The target was a DUF1579 domain-containing protein from a Xanthomonadales bacterium. Its site was a largely hydrophobic surface built from a helix, several strands and their connecting loops, with charged residues scattered around it.

Target sequence: MTIATLIVLPVLLAAPAGRCEHSLVGTWISDARATMSFNRQHAKLEDRQLQFLDSLMGRLRVEFSATEIHLHMPDFEVEIEGELEPFAGFEEHDSYRVLFCNAHMVVIEAGVPMIDEREARTYFFVDENSVWTYVGNNNPKLPDLHIREYFVRVRPDLLTP

The starting design was a 63-residue minibinder: MSKEEEAKKIKNLLGGKSHYEHLLNAVLYFSFKGVPFSDIRKLLRAAREGDIESIVEFLEKHE

Modelled complex:
Amino acid sequence: MTIATLIVLPVLLAAPAGRCEHSLVGTWISDARATMSFNRQHAKLEDRQLQFLDSLMGRLRVEFSATEIHLHMPDFEVEIEGELEPFAGFEEHDSYRVLFCNAHMVVIEAGVPMIDEREARTYFFVDENSVWTYVGNNNPKLPDLHIREYFVRVRPDLLTP
Amino acid sequence: MSKEEEAKKIKNLLGGKSHYEHLLNAVLYFSFKGVPFSDIRKLLRAAREGDIESIVEFLEKHE
């Protein structure tokens, strides 16, 4: 299991008042266009793997409060070899805490869904309204694939009530 | 670890309400091992349907 190692350096030496420059708090939706634009160009995937990935992306909603993460995935279909396979959606609620942040990233600790483990996950800010994280890197039997999933912040009042 | 126990774990991770990251990891893992995508699709279907015997057959064929 490869875990991104975060070195909490000079927190003690430069300990500011503890505000992250960027906050995850809010509602985010998976951005299939940004995700596939990056991964087609940079990820170490074959065309059929990219087609599968494309069919999976763009549906996940992630909501962060100050202390909790809520994942919502609607019922969906994935494309494998030109055929659609249906899956039931899911919802997950968990606590999280911020382990580290700076001008570019926020590192959290949260549970791994369906597994009784917790792991660190890093969200990299493109800007206040756009982040990405690595996905598919949790399997030590796979090469470093450089797969990213991008998320865009949404305003809750723009969603149908 | 028996194939039946492994098949149960796969069914639990990929069947029903599966987190998409487990689905992603499984599909990429088997495709990088050279498992045909048609067989991967059958695996996903077997997991969704709780068909332990078909998952065991998959594991015996590809492991």

Nothing was tested at the bench: all structures and effects on binding were computed. The binder's second helix lay against target F52, L56 and V135, while its third met target I80, E85 and F87. Each mutant was built on the running best and compared with it.

K17Q+L28F+F32L was evaluated for its effect on binding, and the prediction was unfavorable. In the binder's loop, Q17 hydrogen-bonded to the backbone of target G89. On the second helix, F28 added contacts with target F52, L145 and I147, while L32 gave up target L45, Q49 and L142 and picked up P143. Binder H22 also lost its hydrogen bond to the backbone of target P113. No single swap could be blamed.

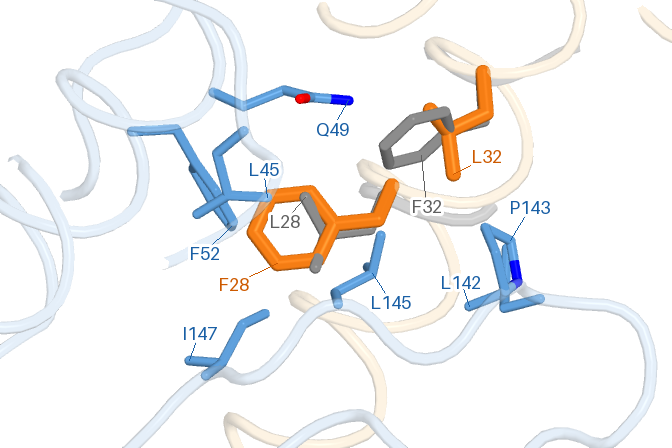
L28F and F32L near target L45, Q49, F52 and L145, with old side chains in gray, new ones in orange and target residues in blue. Dashes in these pictures mark polar contacts in a single prediction; some don't hold up in repeat predictions, and the text doesn't count them.

Within the binder, N25D+R48F increased the predicted affinity, and this mutant became the running best. Position 25 only grazed the target loop around N138, before and after. On the third helix, binder R48 had formed a salt bridge with target E85 and a hydrogen bond to the backbone of P86; F48 instead rested on P86 and F87. Aromatic packing may have repaid the lost polar bonds, though the two swaps were not separated.

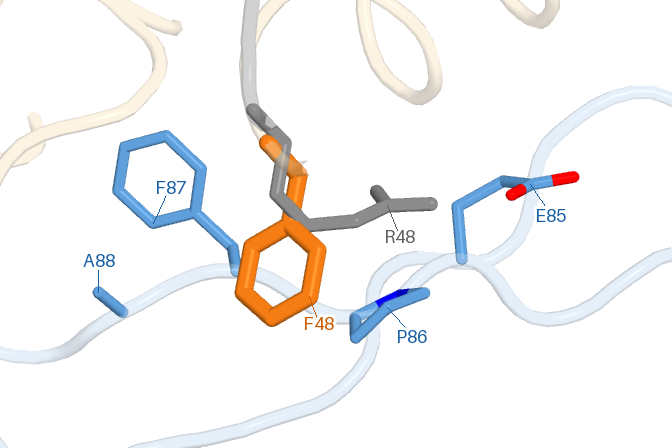
R48F beside target E85, P86 and F87.

The binder was altered by H19L, and its modelled grip loosened greatly. The loop histidine had lain against target F90, whereas leucine found no lasting contact and the binder shifted. A flat, polar ring apparently offered something that greater hydrophobicity could not replace.

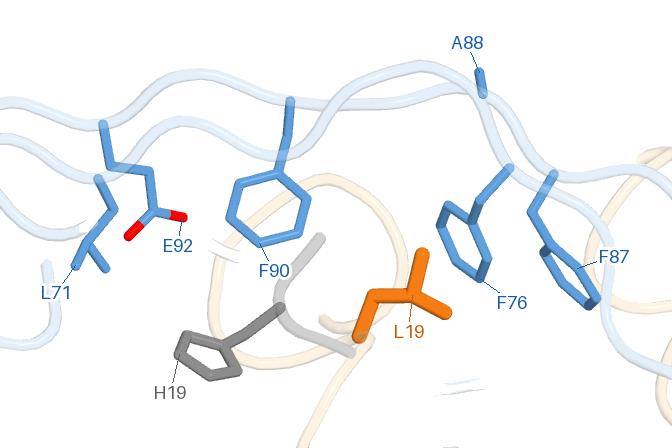
H19L near target F87, F90 and E92.

When L24Q+F37Y+F48Y was introduced into the running best, predicted binding was much weakened. Binder L24 had touched target F52, L53, L56, V135 and G136; glutamine kept only L56 and V135. Binder Y37 gained a hydrogen bond to target E46 but lost Q49, and Y48 lost target F87. All three swaps added polar groups, and burying an amide in the hydrophobic center was plausibly costly.

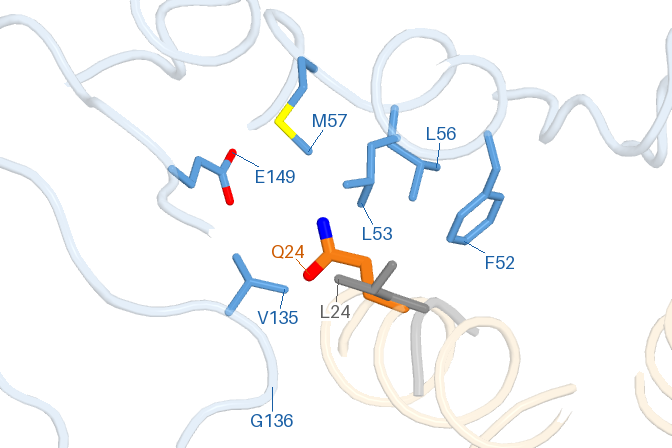
L24Q among target F52, L53, L56 and V135.

For E21S, the computed verdict was neutral, and the running best stood. The glutamate, on the second helix, had made a salt bridge with target R121 and touched V135, while serine made no regular contact. The ion pair seemed to contribute little, perhaps because charged groups must shed water to pair.

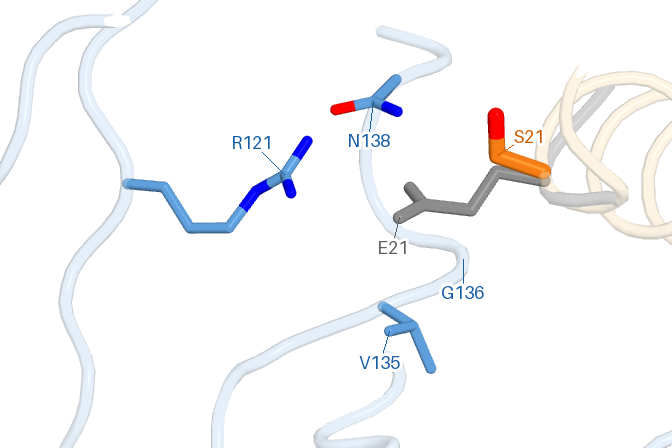
E21S near target R121 and V135.

The F37L swap sharply decreased the binder's predicted affinity. From the third helix, phenylalanine had spanned target R48, Q49, I80 and E81, but leucine reached only R48 and E81. Binder F32 also lost target L45. The ring's breadth probably mattered, as it could cover both an isoleucine and the carbon stems of polar side chains.

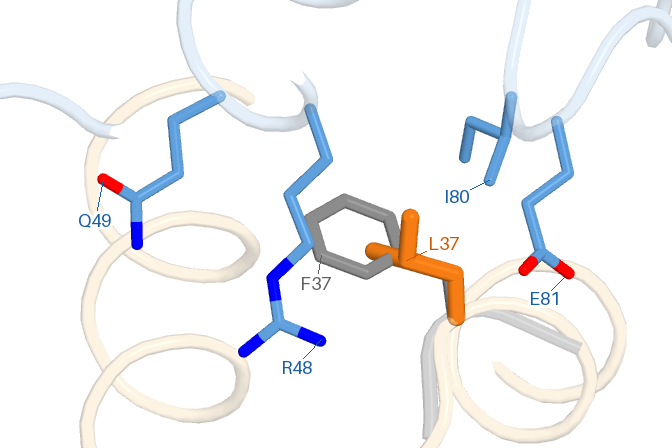
F37L beside target R48, Q49, I80 and E81.

With E6T+H19N+R41K, the modelled hold on the target became far looser. Position 6, on the first helix, stayed clear of the interface. Binder K41 traded arginine's salt bridge with target E85 for bridges to E81 and E83. Binder N19 lost target F90 and the pose moved, echoing H19L and casting suspicion on that swap.

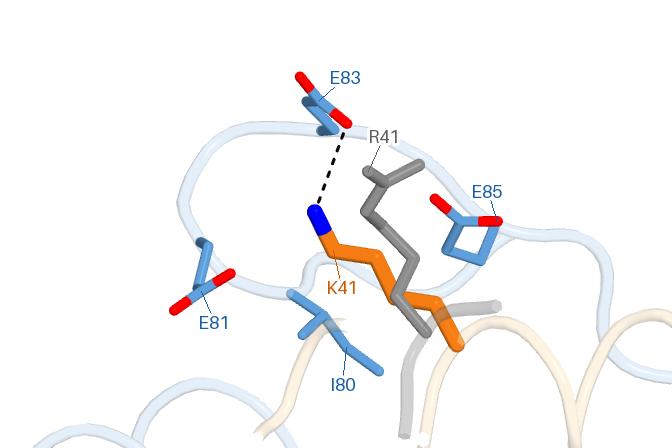
R41K among target I80, E81, E83 and E85.

Introducing F32M+F48R left predicted binding essentially unchanged, and neither swap was kept. Binder M32 touched target P143 and L145, giving up L45, Q49 and L142. The restored binder R48 recovered its bonds to target E85 and P86 but left F87. Either both swaps were mild or their effects cancelled.

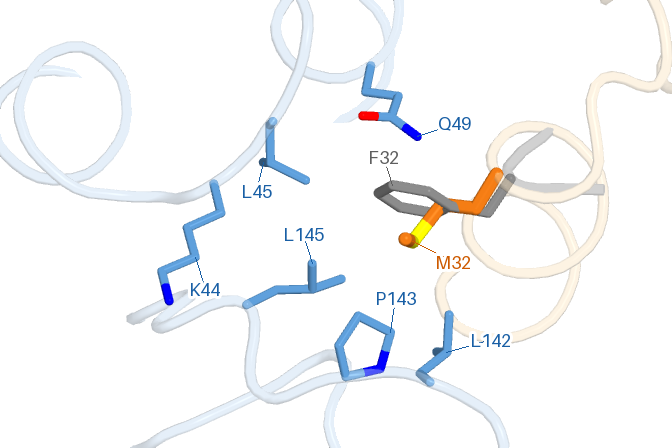
F32M near target L45, Q49, P143 and L145.

N12F+E21D+F37N drew an unfavorable binding prediction. Binder F12 brought the first helix against target M114 and I115, while D21 lost the bridge to target R121. Binder N37 hydrogen-bonded to target R48 and E81 but lost Q49. The pose shifted, and binder H19 parted from target F90. The new contacts apparently did not make up for the disturbed ones.

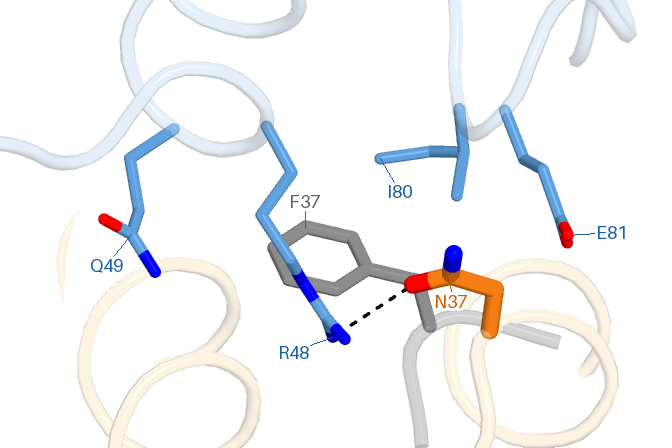
F37N beside target R48, I80 and E81.

E6M+Y29Q+I40L greatly lowered the binder's expected affinity, and no reliable pose emerged. Binder E6 and I40 had made no persistent target contact, and Y29 had only brushed target N139, K141 and L142. The contacts did not explain so large a loss.

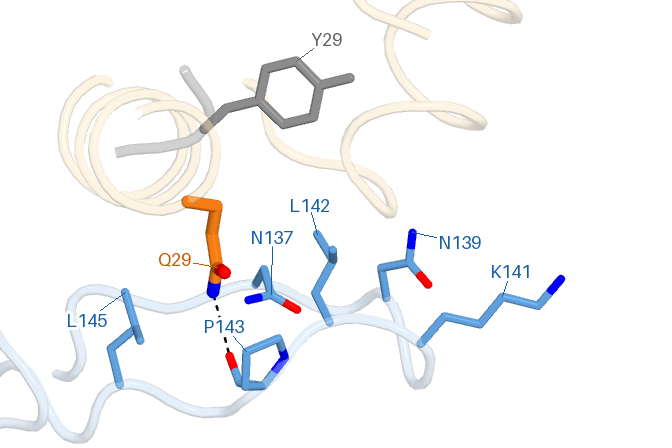
Y29Q near target N139, K141 and L142.

After Y29H+R41Q, the binder's computed grip was much looser. Binder H29 gained a hydrogen bond to target N139. Binder Q41 still touched target I80 and E85 and bonded to the backbone of P86, but the salt bridge to E85 was gone. Removing a positive charge beside this acidic strand may have hurt, although the tyrosine could also have been missed.

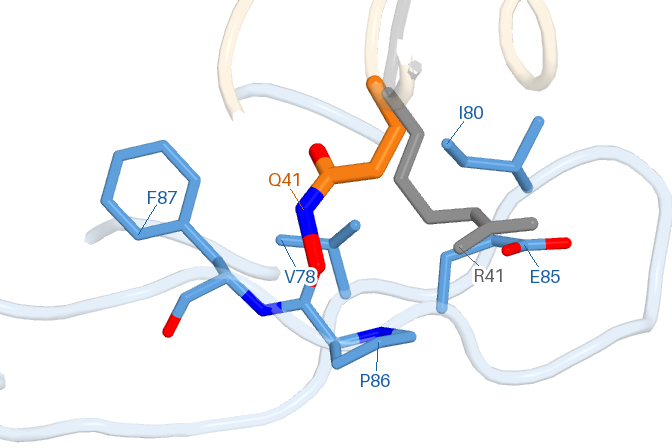
R41Q near target I80, E85 and P86, with the old binder laid onto the new pose.

When F37Y+R41F was placed in the running best, binding was predicted to weaken. Binder Y37 again bonded to target E46, but retained only R48 of its former packing partners. Binder F41 turned to target R48, F52 and I80, abandoning E83 and E85. Its hydrophobic contacts seemed insufficient to offset the losses at both positions.

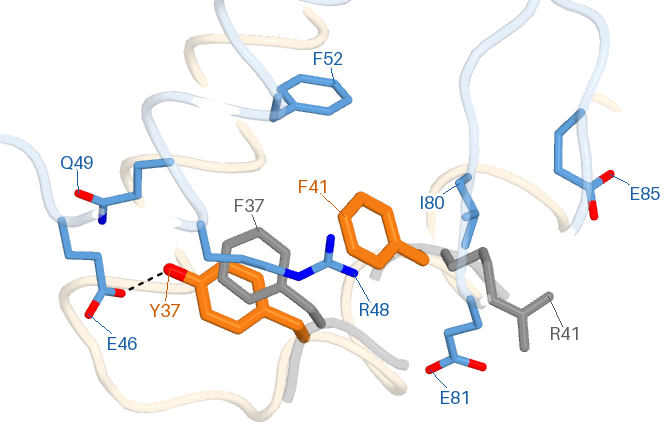
F37Y and R41F among target E46, R48, F52, I80 and E85.

The predicted effect of L28F+F48L on binding was strongly unfavorable. Binder L28 had touched target G136, whereas F28 reached L45, Q49, F52, L145 and I147. Binder L48 kept target F87 but lost P86. Both mutants carrying F28 had now fared worse despite its wider reach, hinting at crowding, though it was never tried alone.

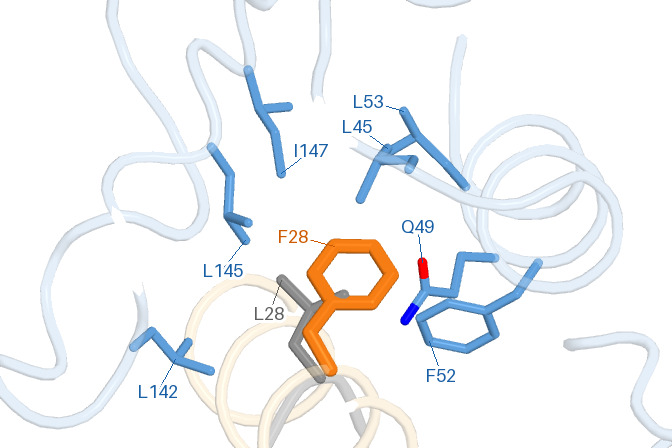
L28F among target L45, Q49, F52, L145 and I147.

Within the binder, E6R+H19Q+D25F caused a large drop in predicted affinity and left no dependable pose. Binder E6 had been away from the target, H19 against target F90, and D25 at the fringe of target G136, N137 and N138. The result fitted the earlier sensitivity of position 19, but a bulky ring beside that polar loop could have contributed.

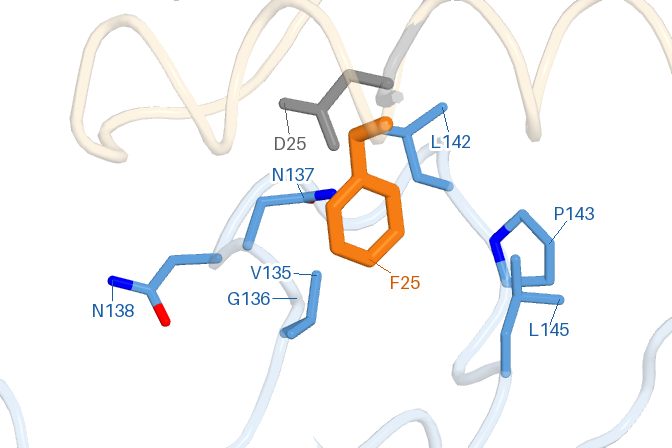
D25F near target G136, N137 and N138.

The binder was altered by L23I, which tightened its modelled grip and gave a new running best. Both side chains lay against target F52 and F87. Elsewhere, binder R45 gained a hydrogen bond to the backbone of target L84, while binder L24 lost target F52 and binder F37 lost target I80. Isoleucine's branching may have fitted the aromatic pair better, but the contacts alone did not account for the gain.

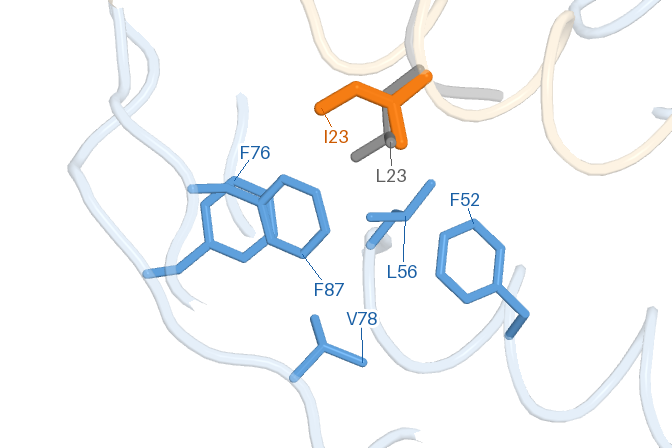
L23I near target F52, F76 and F87.

When S18P+H22Y+F32I was introduced, predicted binding improved, and all three swaps were kept. Binder S18 had hardly met the target, whereas P18 rested on target F87 and may have stiffened the loop. Binder Y22 preserved the hydrogen bond to the backbone of target P113 and packed against P113 and M114, leaving I115. Binder I32 touched target P143 and L145, as leucine and methionine had in mutants that did not improve, so those contacts were unlikely to explain the benefit. The credit belonged to the set.

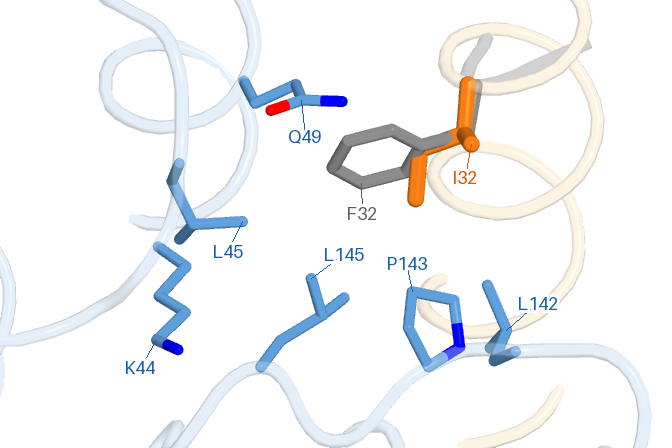
F32I near target L142, P143 and L145.

The best design overall carried S18P+H22Y+L23I+N25D+F32I+R48F. It was predicted to bind far better than the start, with a confidently modelled interface.

Final sequence: MSKEEEAKKIKNLLGGKPHYEYILDAVLYFSIKGVPFSDIRKLLRAAFEGDIESIVEFLEKHE

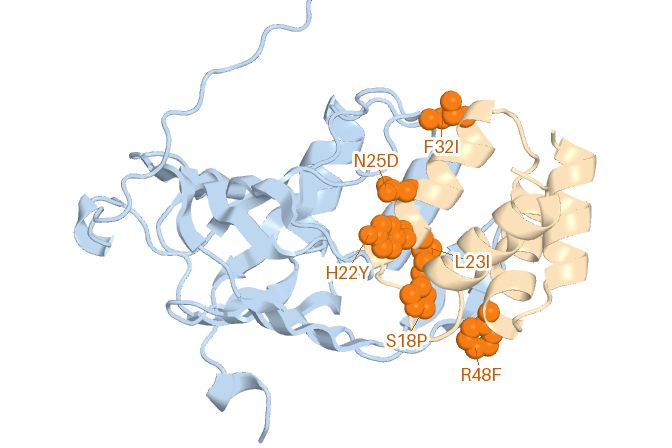
The final complex, with the target in pale blue, the binder in pale orange and side chains that differ from the start as orange spheres.

For this target, the predictions favored a hydrophobic center with well-placed rings around it. The clearest preferences, each shown by a single swap, were binder H19 against target F90, binder I23 against target F52 and F87, and binder F37 across target R48, I80 and E81. Combined swaps gave weaker support to leucines at binder positions 24 and 28, tyrosine at 29, and arginine at 41 facing target E85. Binder Y20, never varied, packed against target L56, M57 and L60 and hydrogen-bonded to E149.

Binder P18, Y22, D25, I32 and F48 were favored only in combination, and the salt bridge from binder E21 appeared dispensable. The predictions argued against replacing the rings at binder positions 19 and 37 and, more tentatively, against making 24 polar, enlarging 28 or removing the charge at 41. Extra contacts and hydrogen bonds were not enough when established packing was lost to obtain them.